# Mutating a helical minibinder against a ketosteroid isomerase-like protein

The target was a ketosteroid isomerase-like protein from Chryseobacterium: MMENIRNIADEFNSNYEKLWNAFDFDSLSNLYSEHSILVGYEIVQDRGNIIKSLEQIVDQGWTTIKIQTQLVSSVDPDTILVANIYEAFNSKNTEQQSMKTKSSHVLKRIGDAWQTVMHSAFQNPGYSYMLLSSQYFQIFHVYGF

The starting design was a 65-residue minibinder: QSFDKEVVYEILDILLEVAKGTKDPETTIQIAKALHQLAEAANEGDQEEIDEIKEELRELHEENQ

Computed backbone of the complex, before any changes:
Amino acid sequence: MMENIRNIADEFNSNYEKLWNAFDFDSLSNLYSEHSILVGYEIVQDRGNIIKSLEQIVDQGWTTIKIQTQLVSSVDPDTILVANIYEAFNSKNTEQQSMKTKSSHVLKRIGDAWQTVMHSAFQNPGYSYMLLSSQYFQIFHVYGF
Amino acid sequence: QSFDKEVVYEILDILLEVAKGTKDPETTIQIAKALHQLAEAANEGDQEEIDEIKEELRELHEENQ
């Protein structure tokens, strides 16, 4: 079996994007390990709590994302670090430009599936890229995504 | 890429420990930035940067105790 870590990360990100954009939170929850952690504007621990937080983000209008795999590194055969650029769009505020930001995952192989055990979906690229512009600052400070 | 995997495991442990112990948004931003920097450094095999990330995280952990 070929284990191309870039293909693994690309497939994970494509599934994540598809499920988010379809509002399929039941399937999206399967991409998180049971005791995973989300590091966003706040810290969210465990799959159930993470999914509730993602539902709230979508309810606030963040209904569309695009994820681009930027970098992938294998720590061991069952552990992959992924760095992404993503864009987020708010359906309730169409005047805002799309926001490119960074996200990261620690992916673990669990059985035949890859799940994230630590997900960074964060304001920090917003702070790093946009600290001098209040326009871009708003999206990541308020919603943590 | 070639890097010391044990240092990376230590970094991940520190990241998890600090994340579980903080509610400070500035600290959460530093954690998220550190994870992204680790992914980049590991991709490049940059052991010096990996060691620096570990040192910065130890300081962050100490500040949050």

The site lay mostly on the target's β-strands. Binder helix 1 rested against target V75 and M118, while helix 2 ran from target I43 and V39 past F122 and V106 to L81 and L71. All structures and binding outcomes here were predicted by computation, not measured.

Each variant was built on the best design so far, called the reference, and compared with it. Residues belong to the binder unless labelled as the target's.

## T22→I/L35→Q/E40→D

Predicted affinity decreased sharply with T22→I/L35→Q/E40→D, and the binder could not be placed reliably. L35 had nestled against target S104, V106 and M118, a largely nonpolar patch that probably suited glutamine poorly, although the other mutations may have contributed.

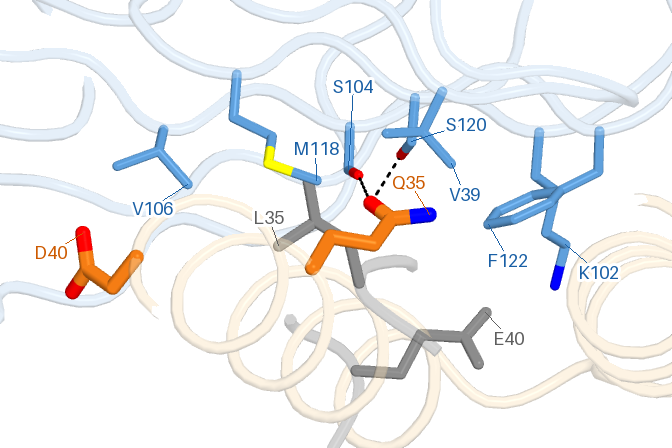
L35→Q/E40→D near target S104, V106 and M118, with old side chains gray, new ones orange and target residues blue. The close-ups each come from a single predicted structure, whose polar contacts are dashed; some don't hold up in repeat predictions, and the text doesn't count them.

## E40→D

Alone, E40→D was computed to be unfavorable. Both acids touched target L71, but aspartate is one methylene shorter and may have offered that leucine less nonpolar surface.

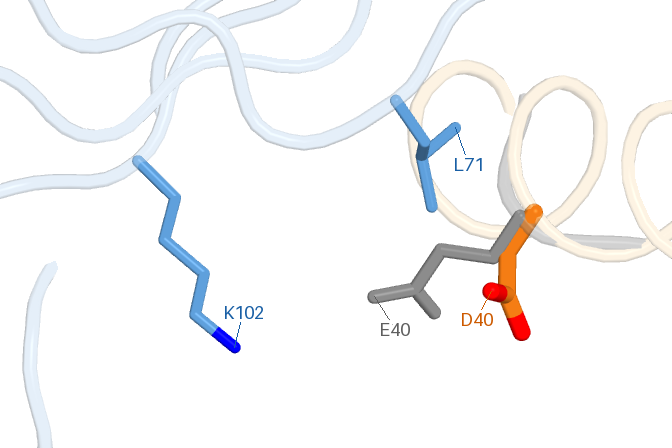
E40→D beside target L71 and K102.

## L38→V

L38→V underperformed in silico. Leucine had rested on target L81, which the shorter valine scarcely reached. L12 and A39 gained contact with that residue, apparently without compensating, and the A42 backbone lost its hydrogen bond to target S73.

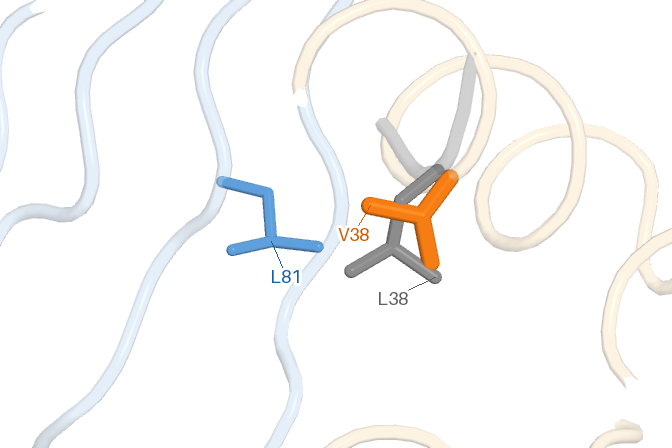
L38→V beside target L81.

## L12→V/I29→L/K33→R

With L12→V/I29→L/K33→R, predicted affinity decreased. Position 12 still only grazed target V106. L29 and R33 settled against target F122 and K20 reached target I37, but T28 lost its hydrogen bond to the target Y41 backbone. Added contacts did not guarantee improvement.

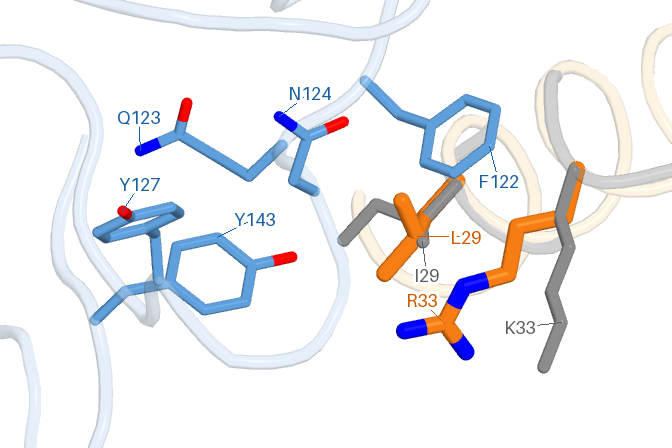
I29→L/K33→R near target F122, N124 and Y127.

## K5→N

K5→N was computed to be strongly unfavorable. Like lysine, asparagine touched target V75 and hydrogen-bonded to its backbone. The binder shifted position, but the local contacts did not explain the penalty.

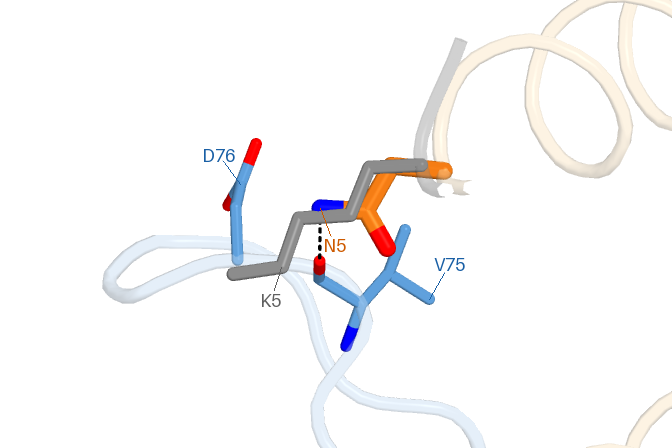
K5→N beside target V75 and D76.

## A42→N

A large decrease in predicted affinity followed A42→N. Alanine had bonded to target S73 through its backbone; asparagine hydrogen-bonded to target S73 and the target S74 backbone. Y9 and A39 also gained hydrogen bonds, while N43 lost its bond to target V72. The new bonds may not have repaid the cost of stripping water from the amide.

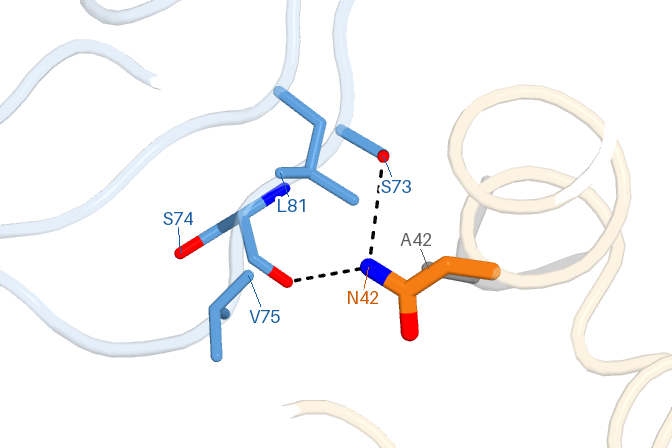
A42→N near target S73, S74 and L81.

## L12→F/L16→A/K33→D

L12→F/L16→A/K33→D left predicted affinity about the same and was not kept. The larger F12 reached target T79, L81 and V106, D33 met target F122, and position 16 remained marginal. Losing the T28 bond to target Y41 may have offset the extra packing.

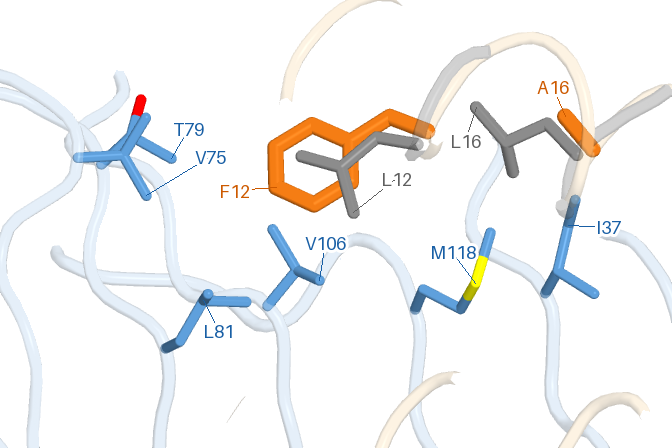
L12→F/L16→A near target I37, T79, L81 and V106.

## A32→G/L38→S/E40→Q

A32→G/L38→S/E40→Q underperformed badly in silico. Glycine loosened the contact with target F122, and serine that with target L81, while Q40 stayed on target L71. T28 again lost its hydrogen bond. Removing nonpolar surface was a plausible cause, though no mutation was isolated.

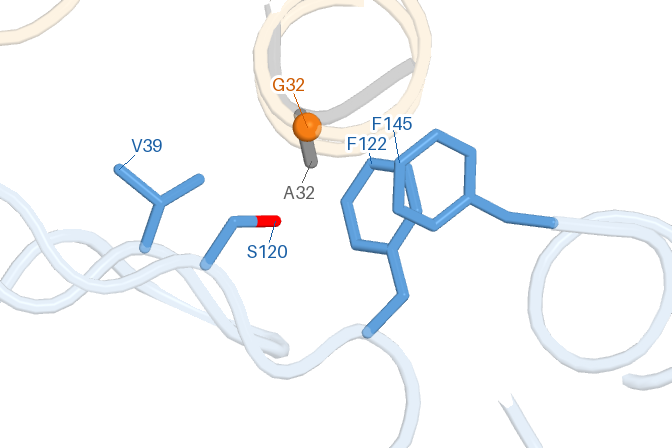
A32→G near target V39, S120 and F122.

## I14→L/A32→N

Predicted affinity increased with I14→L/A32→N, which replaced the starting design as the reference. Asparagine kept alanine's contact with target F122, reached target V39 and hydrogen-bonded to target S120. An amide finding a polar partner was the likelier explanation, since position 14 made no lasting target contact, but neither mutation was tested alone.

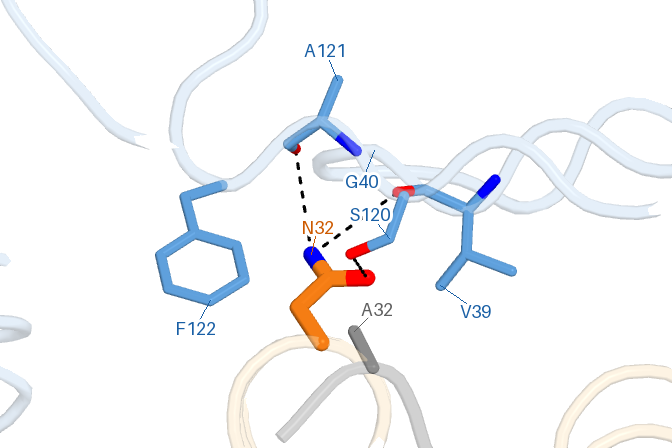
A32→N near target V39, S120 and F122.

## A39→I

A39→I was computed to be favorable and joined the reference. Alanine had only skimmed the strands, whereas isoleucine pressed against target L81, V82 and A83, probably filling spare hydrophobic space. L12 also gained contact with target L81, although K5 and H36 gave up some packing.

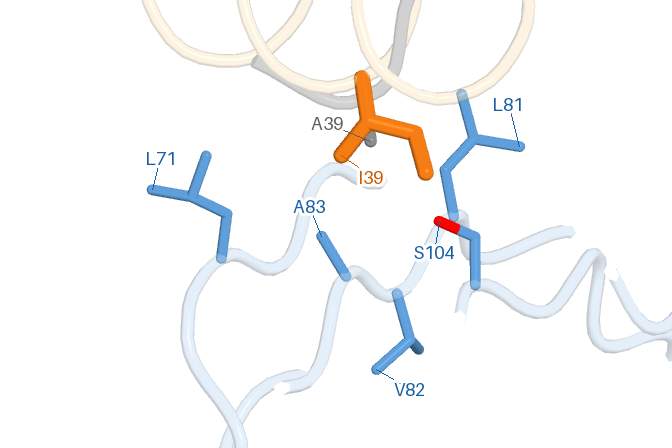
A39→I near target L81, V82 and A83.

## N32→S/L38→R/E40→M

N32→S/L38→R/E40→M greatly decreased predicted affinity, leaving no trustworthy bound arrangement. In the reference, N32 had hydrogen-bonded to target S120 and the target V39 backbone. Serine may have been too short to do so, and arginine brought charge to a position facing target L81. The effect of methionine, replacing the glutamate on target L71, could not be separated.

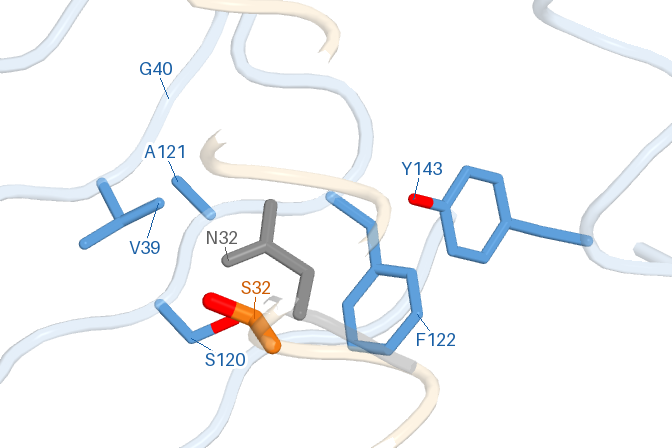
N32→S laid onto the reference pose, near target V39, S120 and F122.

## N32→A/I39→S/L60→M

In silico, N32→A/I39→S/L60→M underperformed by a wide margin. A32 retained contact with target F122 but lacked the amide's hydrogen bonds, S39 only brushed the strands, and the binder moved. Position 60 stayed off the interface, so the losses at 32 and 39 probably mattered most.

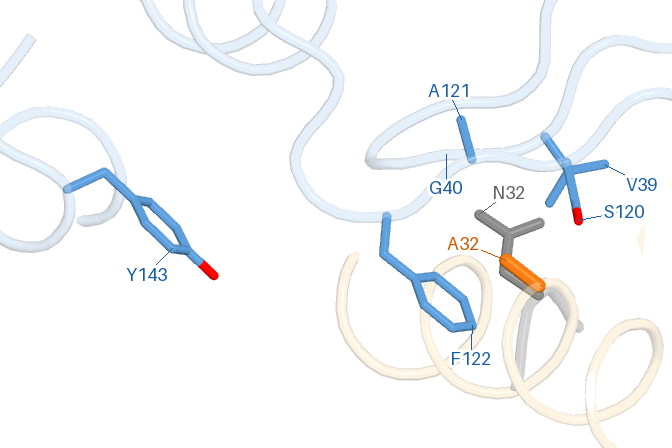
N32→A near target V39, S120 and F122.

## V7→T/K33→Q

V7→T/K33→Q was computed to be roughly neutral and was not carried forward. Position 7 made no persistent target contact, and Q33 only grazed target F122, as lysine had, along with target Y127, M130 and F140. Both positions appeared peripheral.

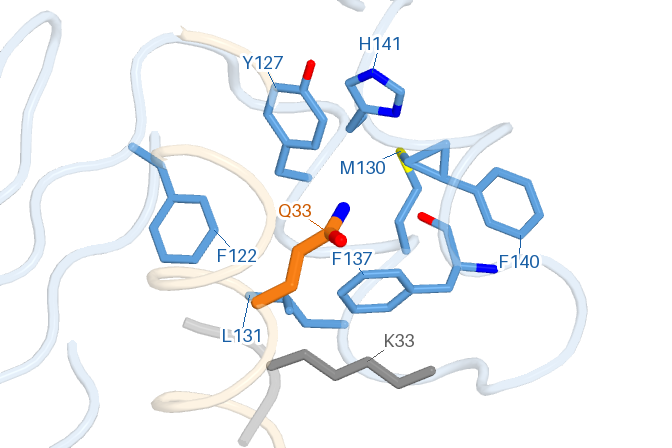
K33→Q near target F122, Y127, M130 and F140.

## V8→E/K33→E

Predicted affinity decreased steeply with V8→E/K33→E. Position 8 still lay on target V75 and position 33 remained at the fringe of target F122, while L12 lost contact with target L81. A carboxylate against hydrophobic valine was a plausible liability, as was the added negative charge overall.

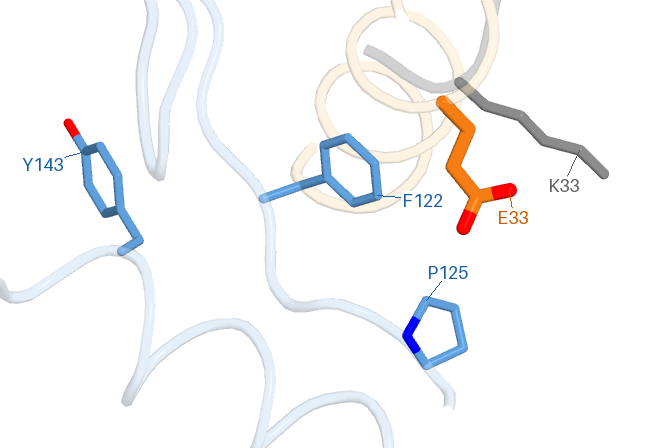
K33→E near target F122, P125 and Y143.

## N32→L

N32→L was computed to be highly unfavorable, and no dependable complex emerged. Leucine is roughly asparagine's size, but its side chain cannot hydrogen-bond to target S120 or the target V39 backbone. This suggested that bulk here was acceptable only with suitable polarity and shape.

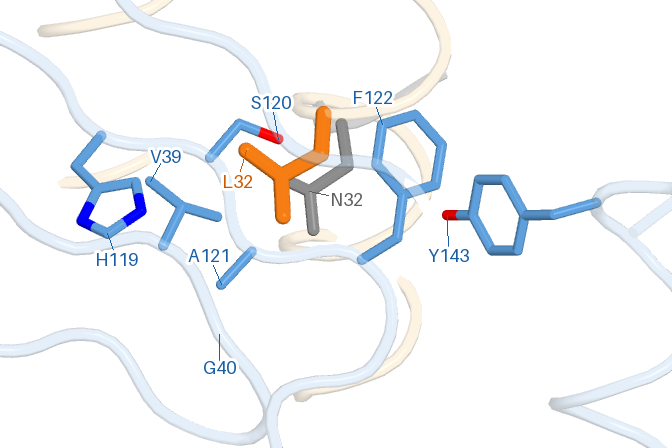
N32→L laid onto the reference pose, near target V39, S120 and F122.

## T22→F/L38→F

T22→F/L38→F markedly underperformed in silico. F22 engaged target I43 more fully than threonine had, and F38 stayed on target L81. However, N32 lost its bond to target V39, and L12 and L35 lost contact with target L81 and S104, respectively. Either ring may have displaced its neighbors.

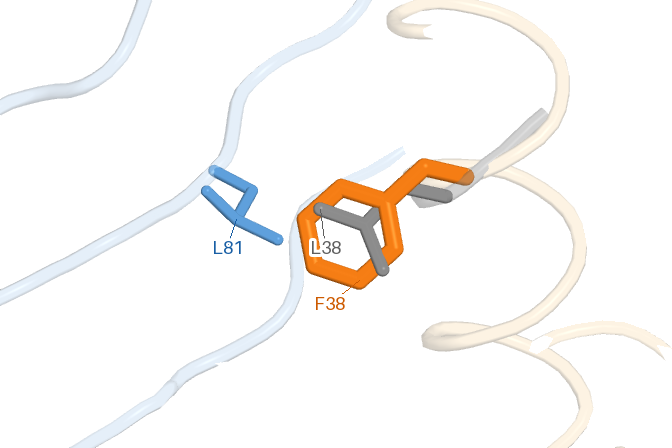
L38→F beside target L81.

## K23→T/T28→A/K54→L

K23→T/T28→A/K54→L outperformed the reference in silico and replaced it. A28 kept threonine's contact with target I43, and the hydrogen bond to target Y41 was already absent. Positions 23 and 54 stayed off the interface. Meanwhile, K5 regained packing on target V75, A19 met target I37, and the K20 backbone hydrogen-bonded to target Q45. Helix 1 may have seated more closely, but no single mutation could be credited.

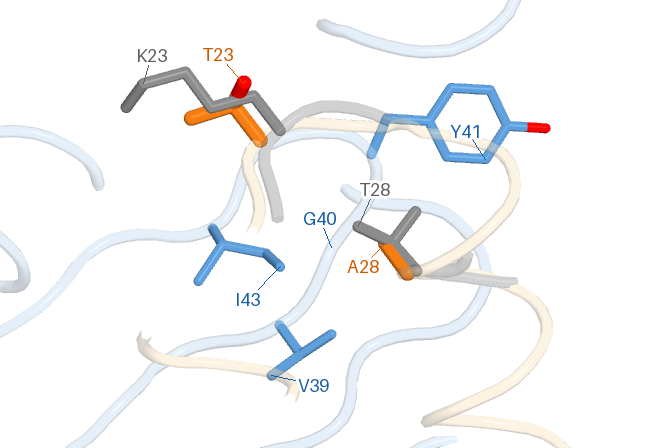
T28→A/K23→T near target V39, Y41 and I43.

## L35→Y

L35→Y brought a large decrease in predicted affinity. Tyrosine retained contact with target S104 and V106, reached target L81 and hydrogen-bonded to the backbone of target H105 and V106. It left target M118, however, and both L12 and N32 lost packing. The ring was probably too large for leucine's space.

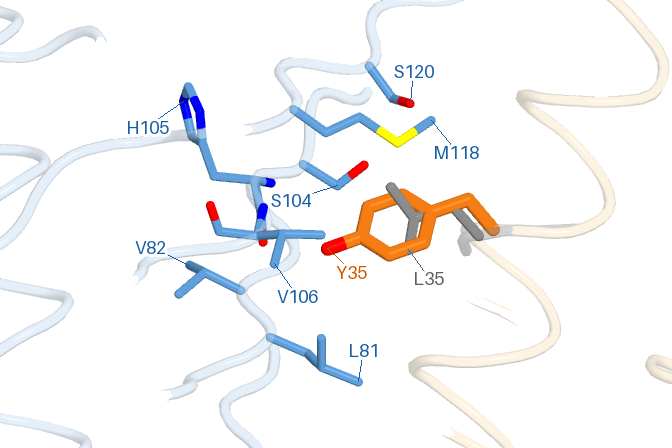
L35→Y near target S104, H105, V106 and M118.

## The resulting design

The best design carried I14→L/K23→T/T28→A/A32→N/A39→I/K54→L. It far outperformed the start in silico, with a confidently predicted interface.

Its sequence was: QSFDKEVVYEILDLLLEVAKGTTDPETAIQINKALHQLIEAANEGDQEEIDEILEELRELHEENQ

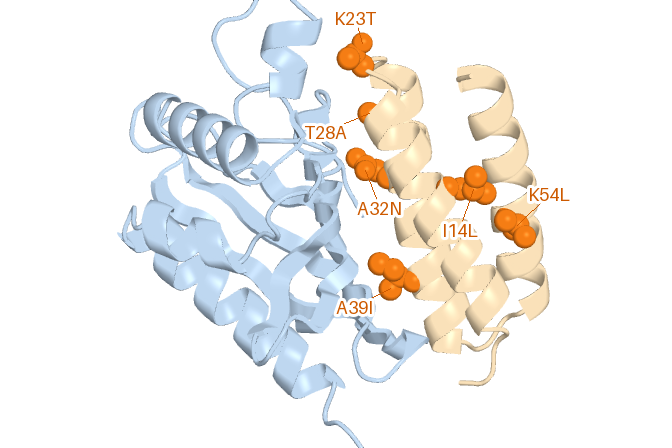
The final complex, with the target pale blue, the binder pale orange and side chains that differ from the start as orange spheres.

## What the predictions favored

Helix 2 carried the center of the modelled interface. The predictions favored aliphatic side chains of fitting size against the strands: L35 on target S104, V106 and M118, L38 on target L81, and I39 across target L81 to A83. Position 32 favored asparagine, bonding to target S120 and the target V39 backbone. Glutamate was preferred to aspartate at 40, alanine sufficed at 28, and H36, never mutated, lay on target F122.

On helix 1, the predictions favored keeping K5, and probably nonpolar V8, against target V75. Y9 bonded to target D76, while L12, L15, L16 and A19 extended the hydrophobic face.

They disfavored leucine at 32, tyrosine at 35, valine at 38 and asparagine at 5 or 42. Combined mutations also cautioned against charge at 8, polar replacements at 35, 38 and 39, and an aromatic ring at 38. New hydrogen bonds or larger side chains were no assurance of higher predicted affinity, especially when neighboring contacts were lost.